The target is a 2'-5' RNA ligase family protein from Paenibacillus. Its binding site combines exposed strand edges with surrounding loops rich in aromatic and charged side chains.

Target sequence: MNAIREKVDAQSASGCDAHISLTLPLPGPLREPQCNELKRIASTIQPFTIHYGPLMNYLPHPGVCLAIEPQDKLDLLRTALEAAPVFEGAPQRRYPFSAHMTLAEFVTVDRSKELMVELQDTAPAGDFLCTAVSYAVPDENFRFTERGRLMLA

The starting design, a 90-residue minibinder: MDPRTRAPAQDHFDRKEAIFKRLARVPGFSRPTRRRFRRLYRRIRRAARYLFGDDDDDDDDFDDDDDSGSSDDGELPVLRVVSVPNSPSQ

The binder's first helix lies along target loops carrying Y58, H61, R93, R94, Y95 and H100. Its second helix reaches target E140 and F142, and a short strand near its C-terminus pairs with the target backbone around I20 to L22 and S134 to A136. All structures and binding effects here are computed, and however reasonable they look, none has been measured. Each variant is built on the incumbent, the best design so far, and compared with it.

Variant 1, R15Y+E17F, is expected to leave affinity about the same. In the first helix, R15 hydrogen bonds to the backbone of target S21, L22 and T23, whereas tyrosine only rests against S21. F17 trades a salt bridge with target R94 for packing on it. Removing the positive charge of R15 from beside target R93 may offset these losses. The starting design remains the incumbent.

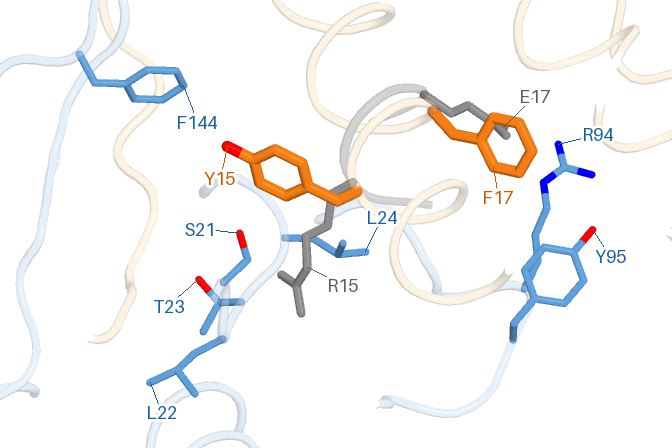
R15Y+E17F near target S21, L22, T23 and R94, with old side chains in gray, new ones in orange and target residues in blue. The close-ups each come from a single predicted structure, whose polar contacts are dashed; the description keeps to bonds found in a majority of the models.

Variant 2, F52Y, is expected to enhance affinity. At the end of the second helix, phenylalanine packs against target Y95, while tyrosine instead hydrogen bonds to target H61. The added hydroxyl probably gives the ring a specific polar anchor, and binder H12 also picks up a hydrogen bond to target H100. This variant becomes the incumbent.

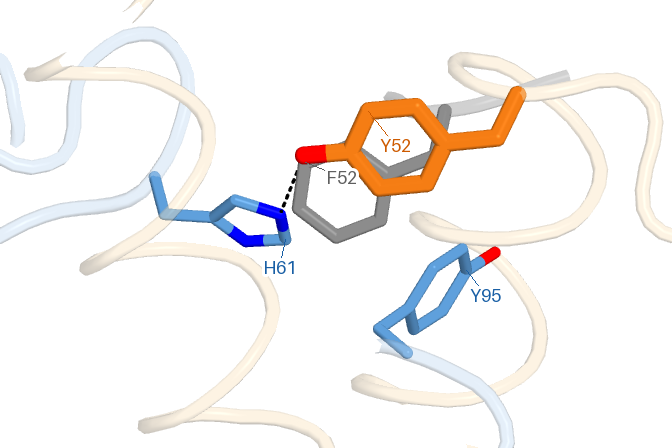
F52Y with target H61 and Y95.

Variant 3 combines F13H+F20M+E75Q and is expected to reduce affinity. The smaller H13 keeps target H61 but loses Y58, and M20 still packs on target F142. In the loop before the binder's strand, E75 forms a salt bridge with target R147 and packs on P29 and V137, whereas neutral glutamine only grazes R147 and V137. Lost charge pairing and lost aromatic packing could both contribute. The incumbent stays.

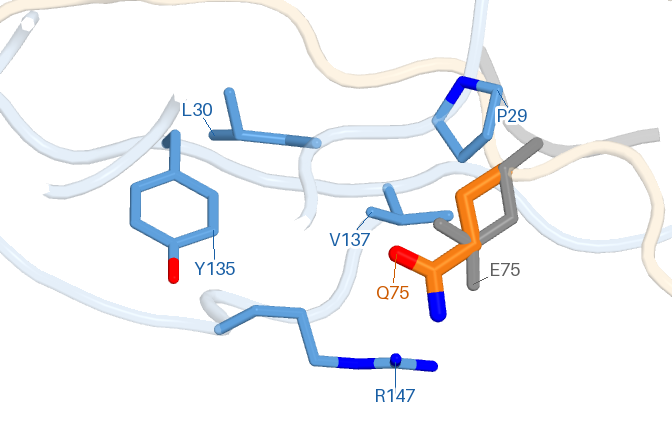
E75Q with target P29, V137 and R147.

With K16E+P77V, variant 4 is expected to enhance affinity. Just ahead of the strand, V77 keeps proline's backbone hydrogen bond with target L26 and shifts its packing from V137 to L30 and Y135, a hydrophobic patch that may suit a branched side chain. E16 gives up a salt bridge with target E105 and contact with F142, and now sits near a like charge, but it hydrogen bonds to target H61. The two effects cannot be separated, and both replacements carry forward.

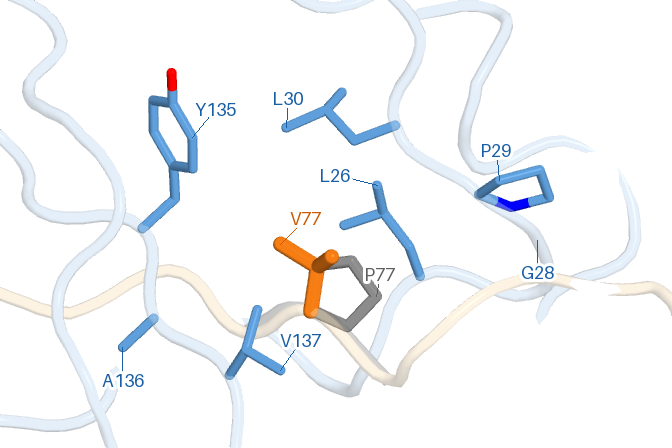
P77V with target L26, L30, Y135 and V137.

Variant 5, P8R+F37Y+S87A, is expected to enhance affinity. In the first helix, R8 keeps proline's contacts with target Y58 and H100 and extends to M56. In the second helix, F37 only skims target E140 and F142, while Y37 hydrogen bonds to their backbone and packs on F142. Position 87 makes no lasting contact either way. Longer reach and a new hydroxyl anchor are both plausible sources of the gain, and all three replacements join the incumbent.

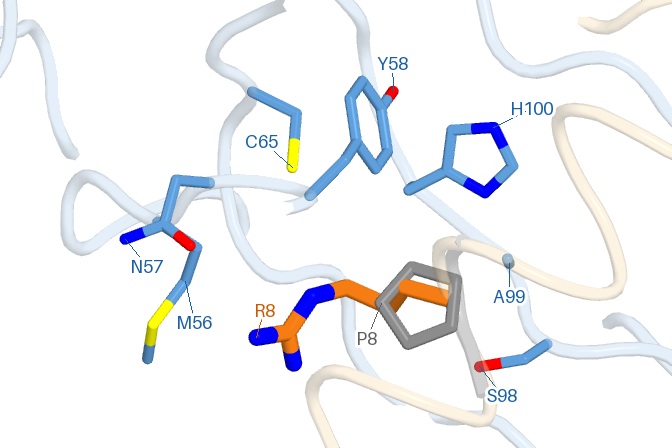
P8R with target M56, Y58 and H100.

For variant 6, D11H+Y52F, the expected result is reduced affinity. H11 still packs on target F97 and S98 but loses aspartate's salt bridge with R93. F52 returns to target Y95 and gives up the hydrogen bond to H61, undoing the replacement from variant 2. Each change removes a polar partnership, so either may be costly, and neither is kept.

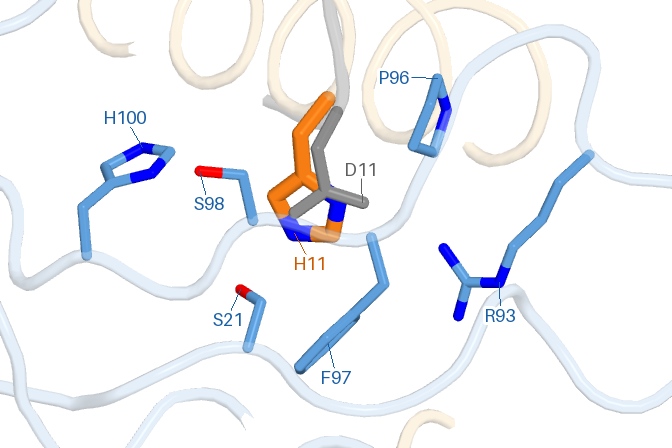
D11H with target R93, F97 and S98.

Variant 7 carries R8L+E16I+L76F and is expected to reduce affinity. L8 keeps target M56 and H100 but exchanges Y58 for S98. I16 removes the like charge beside target E105 while making little contact, and F76 adds target F144 to leucine's packing on P25 and P138. Elsewhere, binder F13 loses target Y58 and binder R15 loses backbone hydrogen bonds. A looser first helix may outweigh the extra hydrophobic contact, and the incumbent holds.

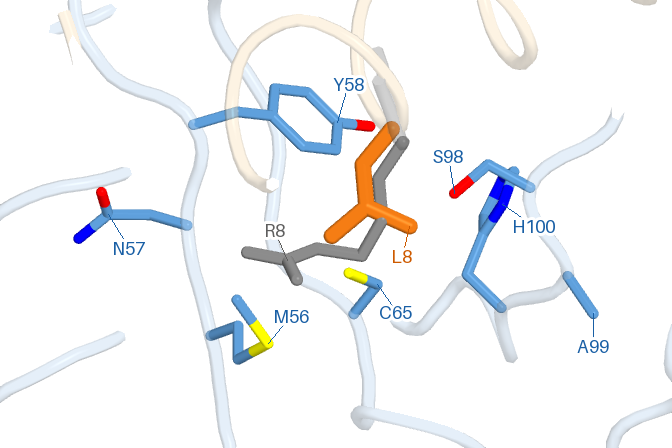
R8L with target M56, Y58, S98 and H100.

Variant 8, D11H+H12D+S83K, is expected to reduce affinity sharply. H11 again lacks the salt bridge to target R93 and now packs only on F97. D12 hydrogen bonds to target Y58 and H100 but loses histidine's bond to E105, an unsuitable partner for another acid. Just past the strand, K83 preserves the backbone bond to target A18. Disrupting neighboring polar positions together may explain the size of the drop, and the variant is set aside.

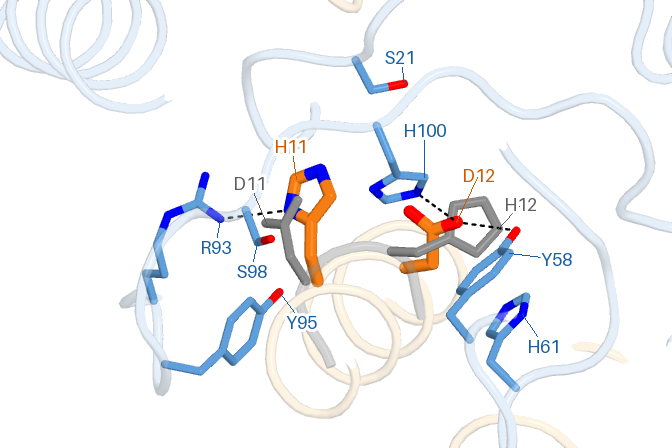
D11H+H12D with target Y58, H61, R93 and H100.

In variant 9, N86G, affinity is expected to stay essentially unchanged. Neither asparagine nor glycine makes a stable target contact from this position in the binder's tail, which fits the outcome. The incumbent keeps N86.

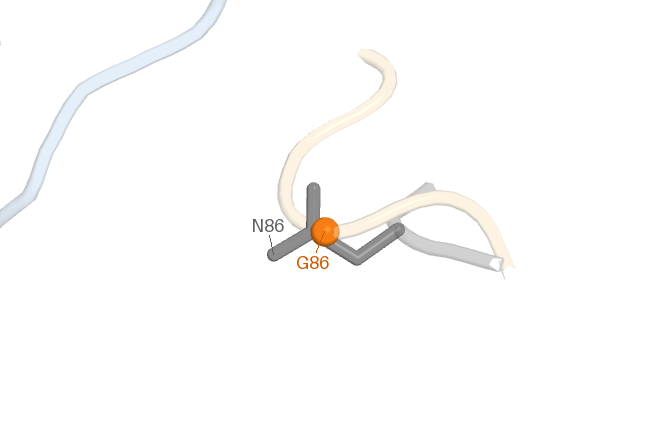
N86G, with no target residue close enough to be drawn.

Variant 10, D11H+S83K+P88F, is expected to reduce affinity. H11 adds packing on target H100 but has no salt bridge to R93. K83 keeps serine's contacts with target A18 and F128 and adds the target's own M1 and Y52, while position 88 stays off the interface. The additional packing apparently does not make up for the missing charge pair, and nothing carries forward.

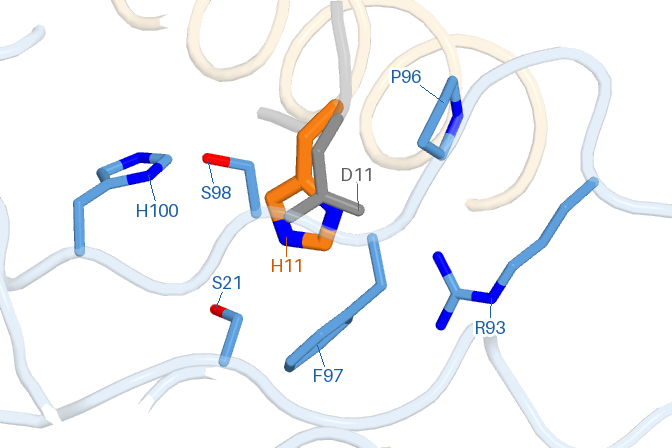
D11H with target R93, F97, S98 and H100.

Variant 11 introduces A9V+Q10E+T33S, which is expected to reduce affinity. Each new side chain keeps its predecessor's target partners: V9 packs on Y58 and H61, E10 packs on Y95, and S33 hydrogen bonds to E140. These direct contacts do not explain the result. Nearby, however, binder Y52 loses its bond to target H61 and binder T5 leaves target Y58, hinting at a small displacement. The incumbent stays.

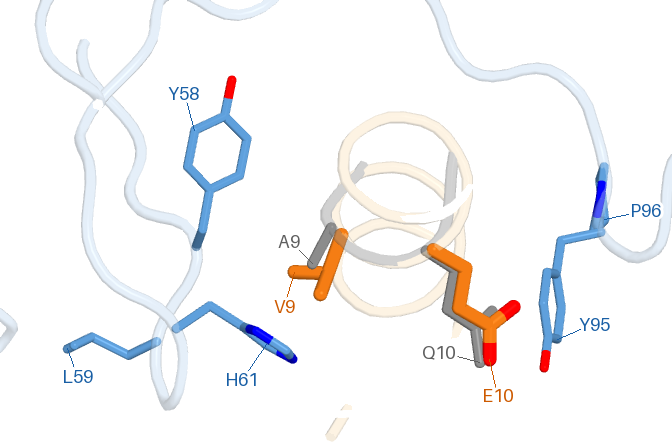
A9V+Q10E with target Y58, H61 and Y95.

On its own, A9V in variant 12 is expected to reduce affinity. Alanine fits against target Y58 and H61, whereas valine touches only Y58, and binder R8 and F13 both lose that ring. The branched side chain is probably too bulky where the helix approaches this loop, and it is also less favorable to helix formation. This could account for the result of variant 11 as well. A9 is retained.

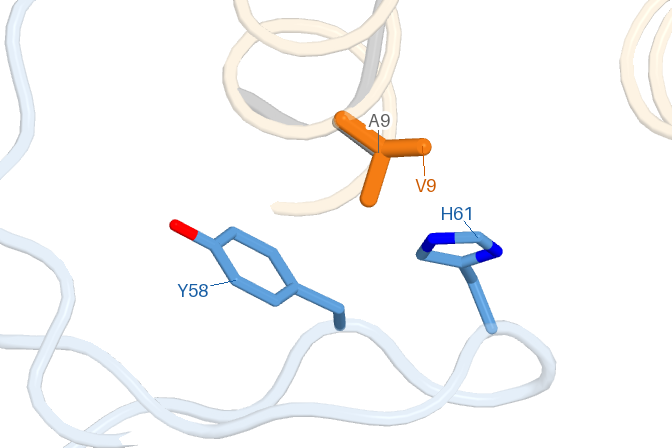
A9V with target Y58 and H61.

Variant 13, P88F, is expected to have little effect on affinity. Like proline, the aromatic ring finds no lasting partner from the binder's tail. The result suggests that the loss in variant 10 comes from its other replacements. The incumbent is unchanged.

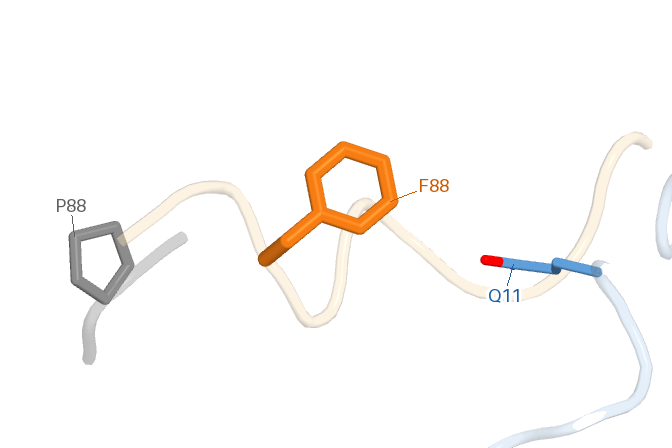
P88F near target Q11, with the old binder laid onto the new pose.

D11H+N86G, variant 14, is expected to reduce affinity. H11 packs on target F97, S98 and H100 without pairing with R93, and binder D14 loses its salt bridge to target R94. G86 remains out of contact. Because N86G alone is about neutral, this comparison points to D11H, most likely through the loss of negative charge beside the arginines. The incumbent keeps D11.

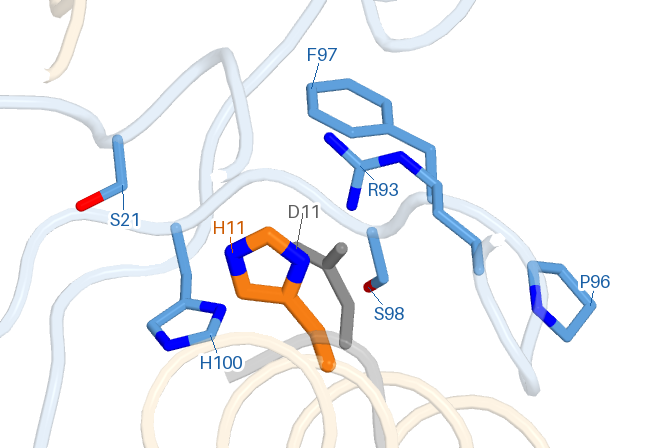
D11H beside target R93, F97, S98 and H100.

Variant 15, E17D+Y52F+G74D, is expected to reduce affinity. The shorter D17 no longer reaches target R94, F52 loses the hydrogen bond to target H61, and D74 only brushes target P29 from a binder loop. Variant 1 tolerates losing the salt bridge at position 17, albeit alongside another change, while variant 2 supports the hydroxyl at position 52. Y52F is therefore the likeliest contributor, and none of the three is adopted.

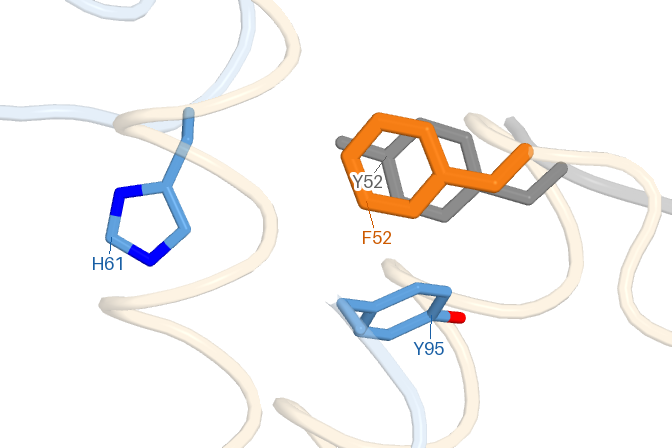
Y52F with target H61 and Y95.

With R4A+D11H in variant 16, affinity is expected to fall. Position 4 has no steady target contact as either arginine or alanine. H11 again packs on target F97, S98 and H100, and the salt bridges from binder positions 11 and 14 to target R93 and R94 disappear. The pattern matches variant 14, and the incumbent stands.

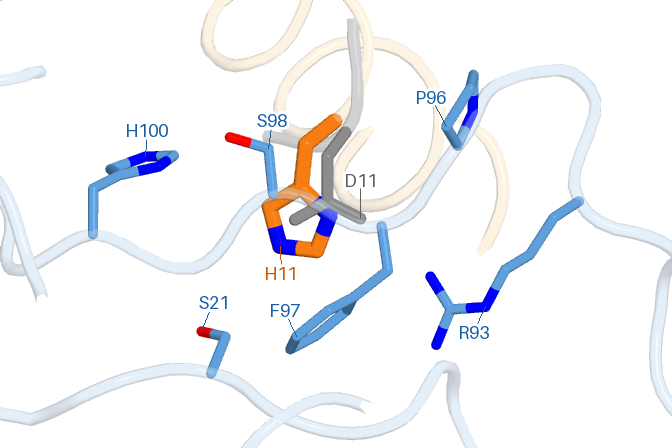
D11H among target S21, R93, F97, S98 and H100.

Variant 17, Q10W+L79S+R80N, is expected to reduce affinity greatly. W10 packs on target Y95 as glutamine does, but the binder's strand rearranges. L79 packs against target T23, L81, F87 and Y135, and serine loses all of this. S79 instead pairs with the backbone of target A136, while N80 abandons arginine's contacts with target H19, S134 and F144 and takes over the backbone bond to L22. The strand appears to slip by one residue, plausibly because its hydrophobic anchor is gone. The variant is dropped.

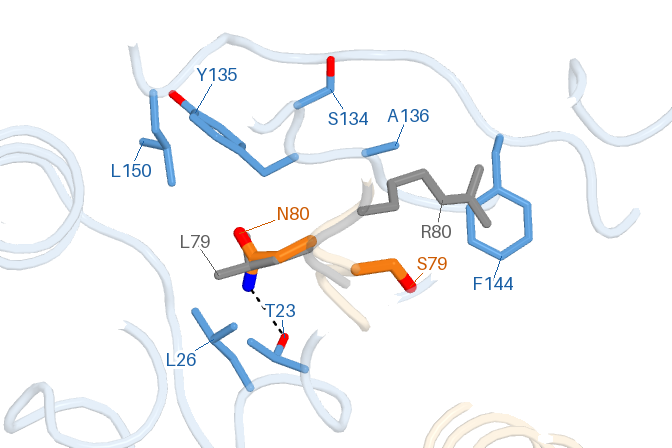
L79S+R80N with target T23, S134, Y135, A136 and F144.

Variant 18, H12Y+A48K, is expected to reduce affinity. Y12 keeps the packing on target Y58 and the hydrogen bond to E105 but loses histidine's contact with H100. In the second helix, K48 packs on target Y95 but brings a positive charge close to R94, whose salt bridge with binder D14 is lost. Poorer fit and charge repulsion could each contribute, and the incumbent remains.

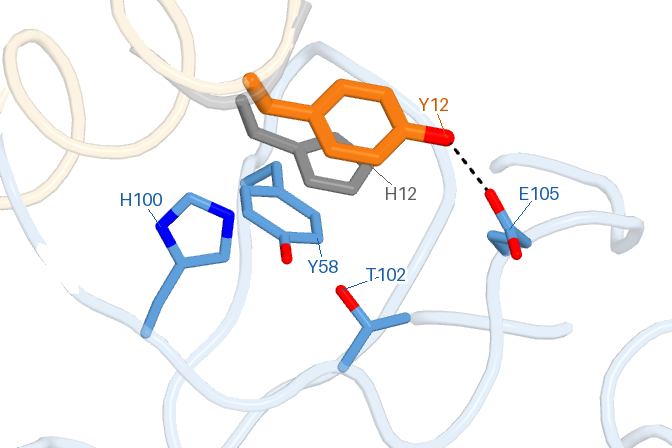
H12Y with target Y58, H100 and E105.

The best design overall is variant 5, which carries P8R+K16E+F37Y+F52Y+P77V+S87A relative to the start. It is expected to have much higher affinity than the starting design, and its interface is predicted with confidence.

Final sequence: MDPRTRARAQDHFDREEAIFKRLARVPGFSRPTRRRYRRLYRRIRRAARYLYGDDDDDDDDFDDDDDSGSSDDGELVVLRVVSVPNAPSQ

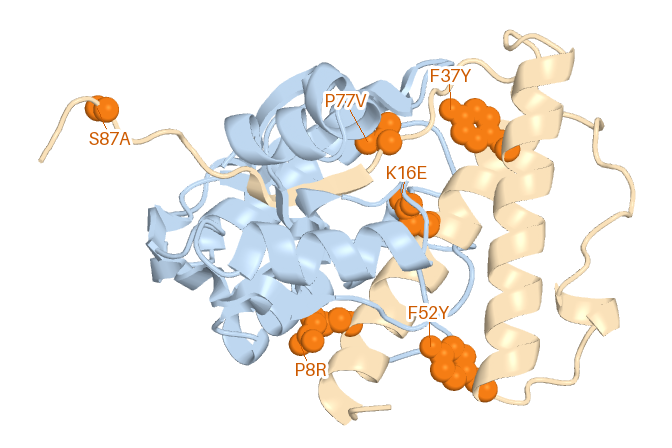
The final complex, with the target in pale blue, the binder in pale orange and side chains that differ from the start as orange spheres.

Against this target, the predictions favor a binder strand held in register by backbone hydrogen bonds, with hydrophobic side chains at positions 77 to 79, notably L79 against target L81, F87 and Y135, followed by R80 across target H19 and F144. In the first helix, they favor a small alanine at 9 against target Y58 and H61, aspartate at 11 for target R93, and histidine at 12 to link target H100 and E105. Tyrosine is preferred at 52, where its hydroxyl reaches target H61. R8, E16, Y37 and V77 belong to favorable combinations, and E75 pairs with target R147, though none is tested alone.

The predictions argue against valine at 9, histidine at 11 and phenylalanine at 52. With less certainty about individual causes, they also discourage short polar side chains at 79 and 80, an acid or tyrosine at 12, and added positive charge near target R94. Tail positions 86 and 88 appear tolerant, but the replacements tried there offer no predicted gain.